Engineer: The target is an ASCH domain-containing protein: MDHVAILRKARISKNDNLLGDILIGKKKIESRWYVNKISPWNQLNVGDHVYFKESGCSVTAVAVVSDVLQFENLTKESIKEILQKYGSKIAPGTTDEKLQKWGDKLINKRYCILVFLENVQKLEPFEINKKGYGISSAWLCVGKIESVRISSTSPQTTS

The starting minibinder is: QEAIILSLFFDYLKSKGEKLSPDADKQIQEFAKYLQKNPEVLKKHGFRVSDIDNIEDFLLSKFD

Co-folded model of the target and the binder:
Amino acid sequence: MDHVAILRKARISKNDNLLGDILIGKKKIESRWYVNKISPWNQLNVGDHVYFKESGCSVTAVAVVSDVLQFENLTKESIKEILQKYGSKIAPGTTDEKLQKWGDKLINKRYCILVFLENVQKLEPFEINKKGYGISSAWLCVGKIESVRISSTSPQTTS
Amino acid sequence: QEAIILSLFFDYLKSKGEKLSPDADKQIQEFAKYLQKNPEVLKKHGFRVSDIDNIEDFLLSKFD
Repeated sequence: MDHVAILRKARISKNDNLLGDILIGKKKIESRWYVNKISPWNQLNVGDHVYFKESGCSVTAVAVVSDVLQFENLTKESIKEILQKYGSKIAPGTTDEKLQKWGDKLINKRYCILVFLENVQKLEPFEINKKGYGISSAWLCVGKIESVRISSTSPQTTS
Repeated sequence: QEAIILSLFFDYLKSKGEKLSPDADKQIQEFAKYLQKNPEVLKKHGFRVSDIDNIEDFLLSKFD
């Protein structure tokens, strides 16, 4: 299954560059944190493809899911432990202290998904159609990327 | 829908006697908790409890 993950600016810190860190191979885990059990909970499998874009921008990267960890019944302590263990792969270049401060913003979250990434590739940019997905969804389980990809006008050749 | 979210958030702040903080992430977090405890507010505007995560993410993207 293909997915689109939307990375919002300043998600962990004001000057983070999460997509850039994915592209250079430093960010090896995309973390998602939720109050409610919503997509992509139980919808990610090893071998799935995740296409990345920033908010308001084109899709420019794809990676293969190499592992998935899911956590529920999060507590303040379990959030802290997850960030201690995985934080350098989630937000490389962010200190443990800043990560734990970001973790304080997650105290109301009940569910966490860690999506492990391999074989990152930079793509020629393309647009997607998000119609039919939930309001302001930051993760789309799309089945096949072609179902949401917006093609530029195809050349018509008549001879 | 994004305009409805903004209206609900600012109405919430007004009801608390608050103005938007330069560091609004705590206000947004408290709004998300408020929506979780008051699902009728969501239902009135065609939202579900499961939309709260996206609402919070939208507001964080807009104001943080």

Analyst: All structures and outcomes here are computed, not measured.

Engineer: The first variant makes Ile5Val, Ala32Gln and Asp53Ser in the binder. What do those positions touch, and how does it fare?

Analyst: Ile5 rests on target Ile135, and Ala32 grazes target Asn108. Asp53 nestles against target Tyr34, Val35 and Ile38 and hydrogen-bonds to the backbone of Val35 and Asn36. The variant ranks far lower, with no reliable bound arrangement. Losing the aspartate's network is a plausible cause, though no mutation is isolated.

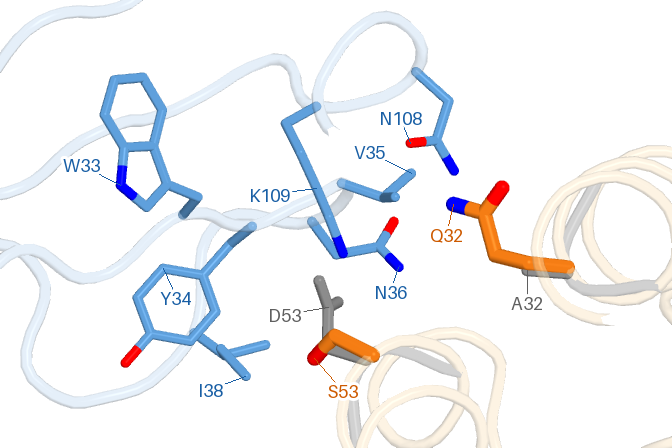
Asp53Ser and Ala32Gln overlaid on the starting pose near target Val35, Asn36 and Asn108, with old side chains gray, new ones orange and target residues blue. Each close-up shows one of several predicted models, with close polar atoms joined by dashes; the text counts only contacts that most of the models share.

Engineer: What about Ser50Asn and Asp57Phe? Ser50 only brushes target Asn36 and Ile38, and Asp57 skims target Arg8 and Ala138.

Analyst: This pair comes out far ahead in the prediction and becomes the parent sequence. Asn50 settles against target Ile38, Phe57 covers target Ile6, Arg8 and Ala138, and binder Asp53 trades a hydrogen bond to target Asn36 for a salt bridge to Lys109. The larger side chains probably fill underused, partly nonpolar surface.

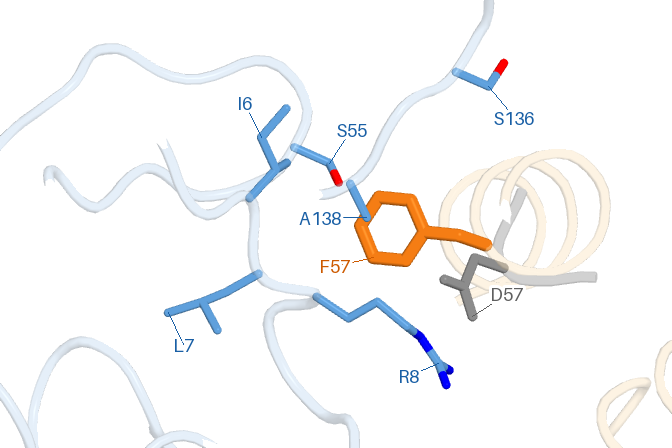
Asp57Phe beside target Ile6, Arg8 and Ala138.

Engineer: Next are Gln36Val and Phe58Leu. Gln36 touches target Val35 and hydrogen-bonds to Asn36, while Phe58 lies on target Ser136.

Analyst: The ranking hardly moves, so the parent sequence stays. Val36 loses the hydrogen bond, suggesting it is dispensable, and Leu58 preserves the contact with target Ser136.

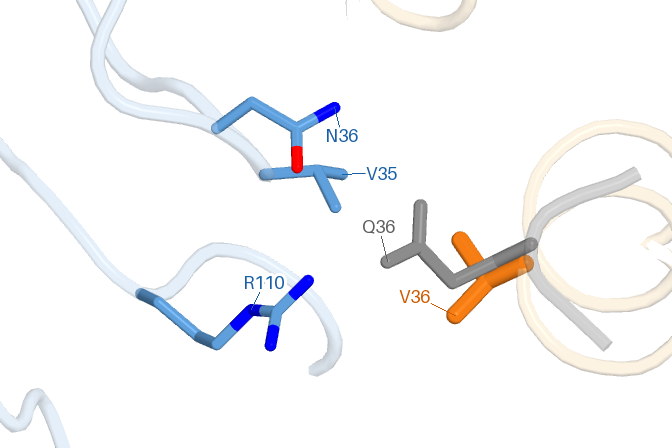
Gln36Val near target Val35 and Asn36.

Engineer: And Glu2Ser, Val49Asn and Leu60Arg? Glu2 grazes target Ile135 and Ser136, Val49's backbone hydrogen-bonds to target Asn36, and Leu60 leans on target Arg8.

Analyst: That ranks about level and is not kept. Asn49 retains the bond, which needs no particular side chain. Arg60 still lies against target Arg8, with no evident net penalty for the neighboring positive charges.

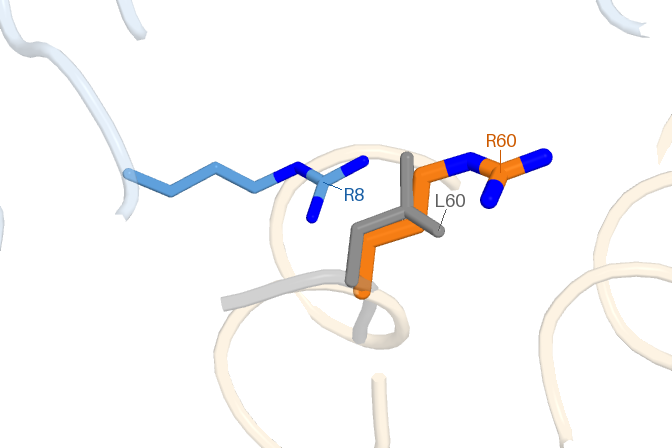
Leu60Arg beside target Arg8.

Engineer: How about Asp23Lys, Lys33Ala and Gln36Arg? Asp23 has no lasting target contact, Lys33 touches target Asn108, and Gln36 meets target Val35 and Asn36.

Analyst: Predicted binding is essentially unchanged, and the parent sequence stands. Ala33 loses its contact, while Arg36 keeps target Val35 but approaches the like charge of Lys109. These second-helix positions seem tolerant.

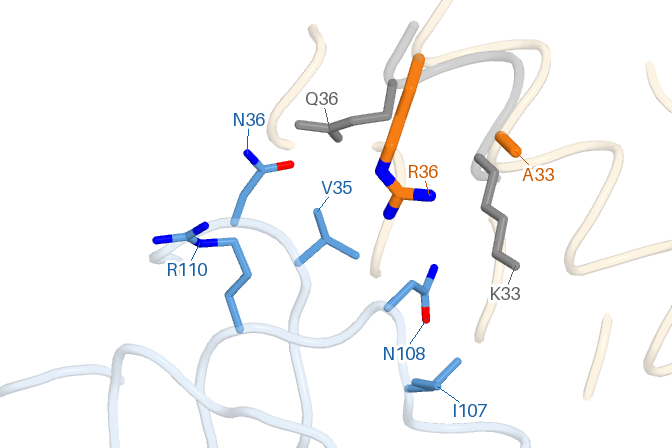
Gln36Arg and Lys33Ala near target Val35, Asn36 and Asn108.

Engineer: What do Gln1Phe and Glu2Asn do? Gln1 rests on target Ile135, and Glu2 skims that residue and Ser136.

Analyst: They are predicted to weaken binding. Phe1 still meets target Ile135, and Asn2 brushes only Ser136. Such similar contacts leave the drop unexplained.

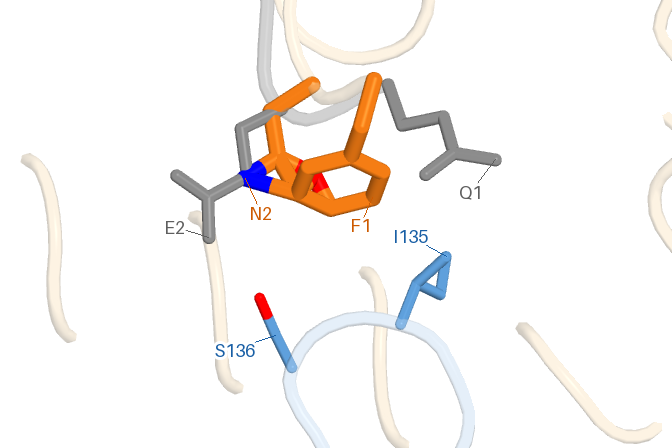
Gln1Phe and Glu2Asn beside target Ile135 and Ser136.

Engineer: Then Gln29Trp and Phe57Ile? Gln29 hydrogen-bonds to the backbone of target Lys105, and Phe57 spans target Ile6, Arg8 and Ala138.

Analyst: The variant falls far behind in the prediction. Trp29 gives up the bond and lies on target Ile107 and Asn108, while Ile57 reaches only Ala138. Binder Asn54 also loses its hydrogen bond to target Ser137. Isoleucine probably cannot match the ring's reach, though either mutation could be responsible.

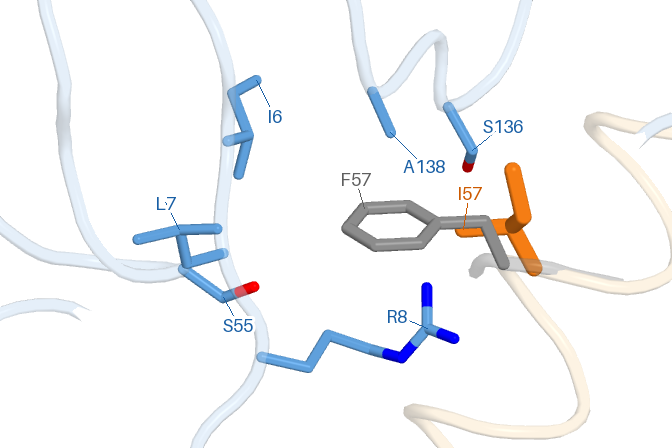
Phe57Ile near target Ile6, Arg8 and Ala138.

Engineer: Consider Asp25Glu, Asn50Ser and Leu60Asp. Asp25 forms salt bridges with target Arg8 and Lys105, Asn50 touches target Ile38, and Leu60 meets target Arg8.

Analyst: Together they rank lower. Asp60 gains a salt bridge to target Arg8, but Glu25 pairs only with target Lys105, Ser50 scarcely reaches target Ile38, and binder Asp53 loses its bridge to target Lys109. Looser packing at position 50 may outweigh the new charge pair.

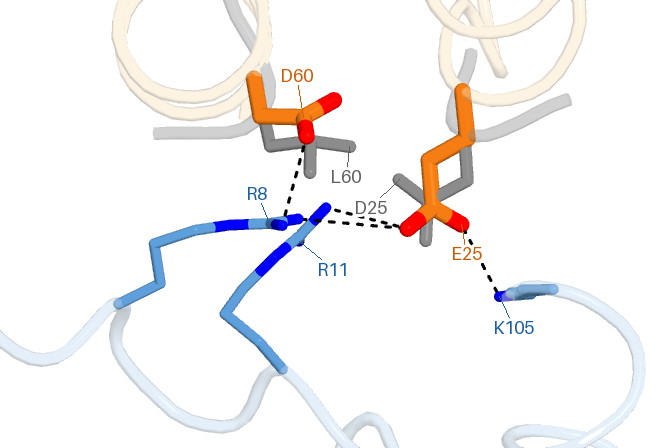
Asp25Glu and Leu60Asp with target Arg8, Arg11 and Lys105.

Engineer: What of Phe58Asp, Leu60Tyr and Asp64Ser? Phe58 sits on target Ser136, and target Arg8 has Leu60 against it and a salt bridge from Asp64.

Analyst: These are predicted to weaken binding greatly. Asp58 and Tyr60 keep the same partners, while Ser64 offers target Arg8 only a hydrogen bond. The lost charge pair may matter, as may putting a charge at position 58, where nonpolar leucine is tolerated.

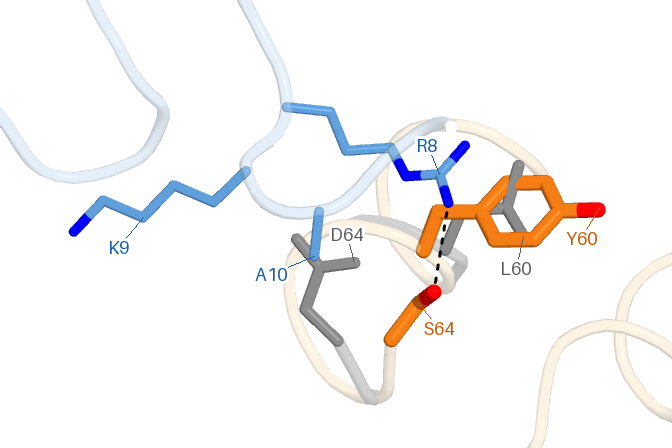
Asp64Ser and Leu60Tyr near target Arg8.

Engineer: Now take Asp25Glu, Val49Pro and Ser61Asn. Asp25 pairs with target Arg8 and Lys105, Val49's backbone bonds to target Asn36, and Ser61 hydrogen-bonds to target Ser55.

Analyst: This variant ranks higher and becomes the parent sequence. Glu25 holds target Lys105, Pro49 keeps the backbone bond, and Asn61 retains target Ser55 while adding contact with Arg8. Binder Phe57 spreads onto target Ser136 and Ser137. Fuller packing along the fourth helix may explain the gain. Glu25 also appears in a lower-ranked variant, so it is no guarantee.

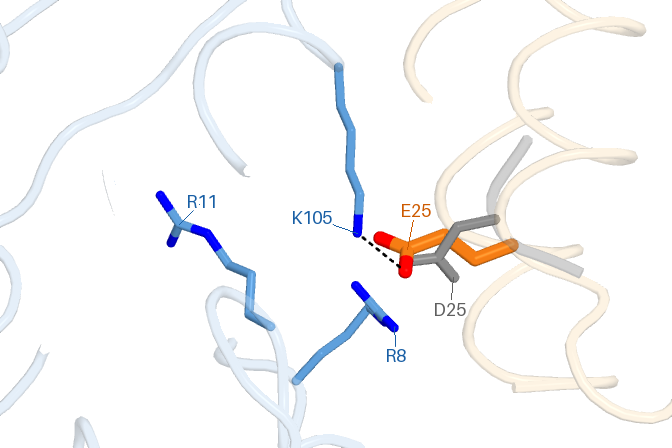
Asp25Glu near target Arg8, Arg11 and Lys105.

Engineer: What happens with Gln36Asn, Asp53Glu and Leu60Glu? Gln36 now meets target Val35 and Asn108, Asp53 grips the target's Val35 and Asn36 backbone, and Leu60 touches target Arg8.

Analyst: The ranking is far lower, and no dependable complex emerges. Glutamate keeps the charge at position 53 but is longer, so the site may demand aspartate's exact reach.

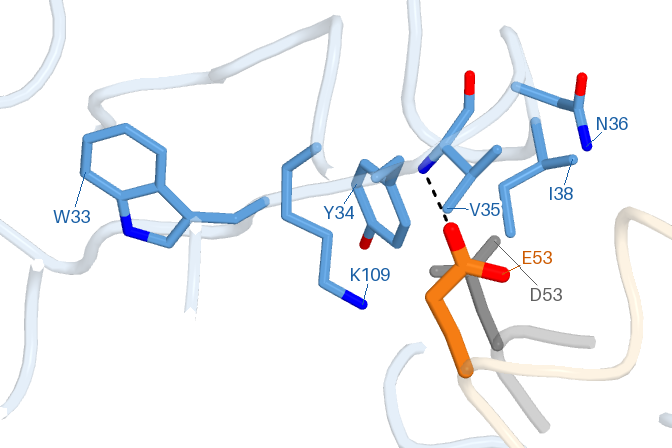
Asp53Glu among target Tyr34, Val35, Asn36 and Ile38.

Engineer: And Gln1Val, Ile52Thr and Asn54Thr? Gln1 touches target Ile135, and Ile52 grazes target Val35 and Asn36. Asn54 lies along target Ile135 through Ser137, hydrogen-bonding at both ends.

Analyst: It comes out far behind in the prediction, with a placement too uncertain to read contacts from. Short, branched threonine may be unable to reproduce asparagine's bonds.

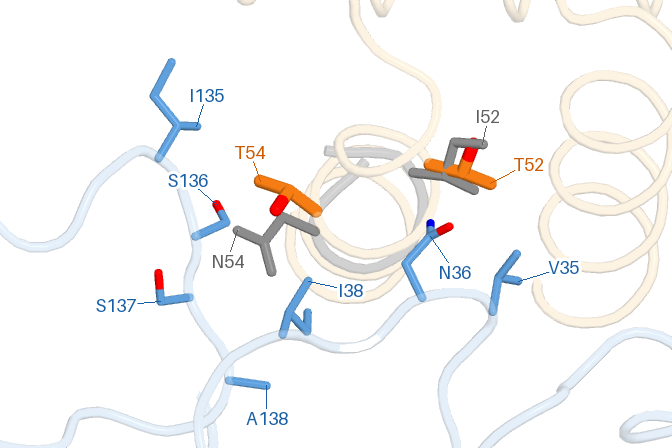
Asn54Thr and Ile52Thr near target Asn36, Ile135 and Ser137.

Engineer: How do Phe47Ile, Pro49Asn and Phe57Gln fare? Phe47 has no stable target partner, Pro49's backbone bonds to target Asn36, and Phe57 covers target Ile6, Arg8 and Ser136 through Ala138.

Analyst: They rank far lower. Positions 47 and 49 behave as before, but Gln57 touches only target Ala138, and binder Asp53 and Asn54 lose contacts too. As with isoleucine, removing the broad ring is the likely problem.

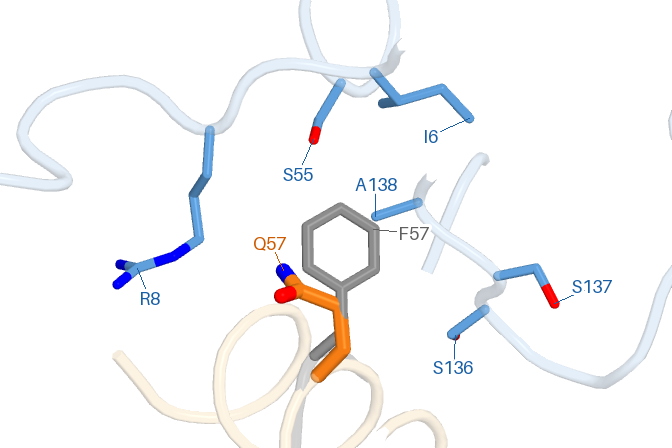
Phe57Gln beside target Ile6, Arg8 and Ala138.

Engineer: What about Lys33Leu, Asp53Ile and Leu60Thr? Lys33 touches target Asn108, Asp53 bonds to target Val35, Asn36 and Lys109, and Leu60 meets target Arg8.

Analyst: Binding is predicted to weaken sharply, without a trustworthy pose. Isoleucine's side chain cannot hydrogen-bond, and every replacement of binder Asp53 ends this way, which points to an anchoring role despite the accompanying mutations.

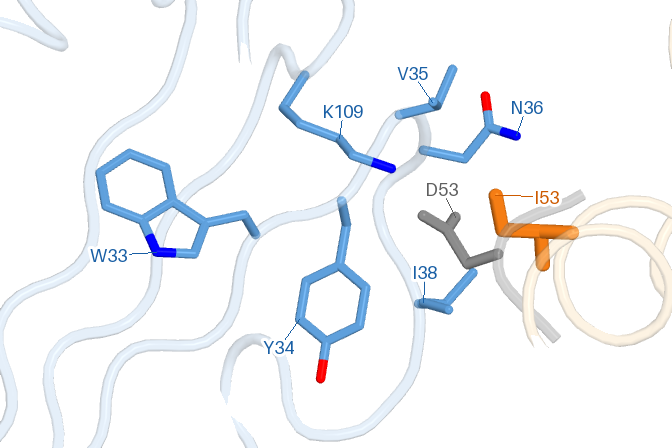
Asp53Ile among target Val35, Asn36, Ile38 and Lys109.

Engineer: Next come Lys33Asp, Asn50Leu and Asn54Arg. The old residues touch target Asn108, Ile38 and the Ile135 to Ser137 stretch, respectively.

Analyst: The prediction puts this far behind. Asp33 hardly reaches target Asn108, Leu50 lies on target Asn36 and Ile38, and Arg54 stays on its stretch without hydrogen bonds. Binder Asp53 also loses its salt bridge. Bulk apparently cannot replace those polar interactions.

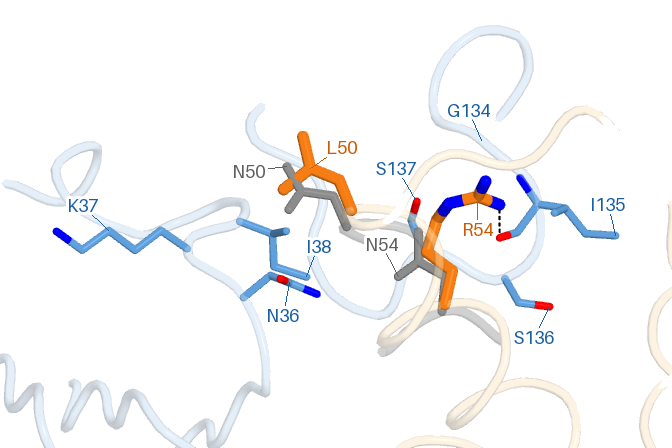
Asn54Arg and Asn50Leu near target Ile38, Ile135 and Ser137.

Engineer: And Pro49Val, Ile52Val and Asn54Asp? Pro49's backbone bonds to target Asn36, Ile52 skims target Val35 and Asn36, and Asn54 hydrogen-bonds to target Ile135 and Ser137.

Analyst: This ranks higher and is carried forward. Val49 keeps the backbone bond, Val52 remains peripheral, and Asp54 lets go of target Ile135 but still bonds to Ser137. Binder Asp51 now touches target Ile135, and Asp53 swaps its salt bridge for a hydrogen bond to target Asn36. Unlike threonine or arginine, aspartate preserves asparagine's shape, which probably explains the fit, though the source of the gain is unclear.

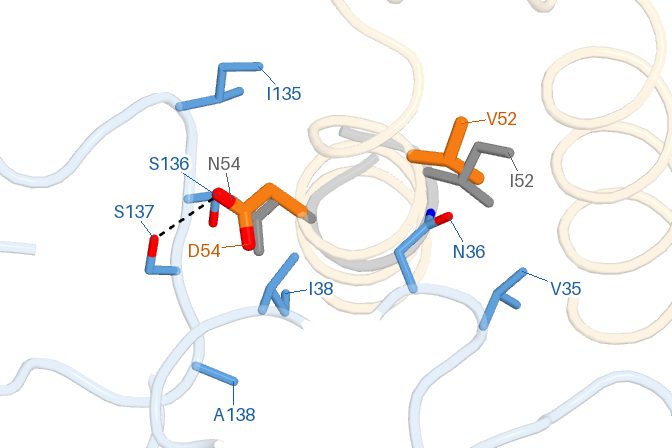
Asn54Asp and Ile52Val near target Asn36, Ser136 and Ser137.

Engineer: Which design is best overall?

Analyst: That one, which ranks far higher than the start and carries Asp25Glu, Ser50Asn, Ile52Val, Asn54Asp, Asp57Phe and Ser61Asn: QEAIILSLFFDYLKSKGEKLSPDAEKQIQEFAKYLQKNPEVLKKHGFRVNDVDDIEFFLLNKFD

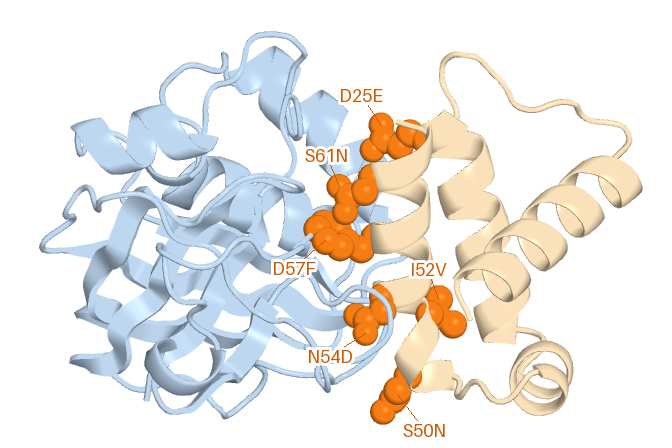
The final complex, with the target pale blue, the binder pale orange and side chains that differ from the start as orange spheres.

Engineer: So what does this target want from a binder?

Analyst: Since mutations come in groups, individual roles are inferred. The predictions favor an interface carried by the binder's fourth helix: aspartate at 53 for the backbone of target Val35 and Asn36, aspartate or asparagine at 54 beside target Ser137, and phenylalanine at 57 across target Ile6, Arg8 and Ala138. Support comes from Asn50 on target Ile38, Asn61 at target Ser55, Gln29 at target Lys105, a nonpolar residue at 58, and acids at 25 and 64 facing target Lys105 and Arg8. Binder positions 36 and 49 allow some variety. The predictions disfavor replacing Asp53, even with glutamate, putting threonine or arginine at 54, and removing the ring at 57.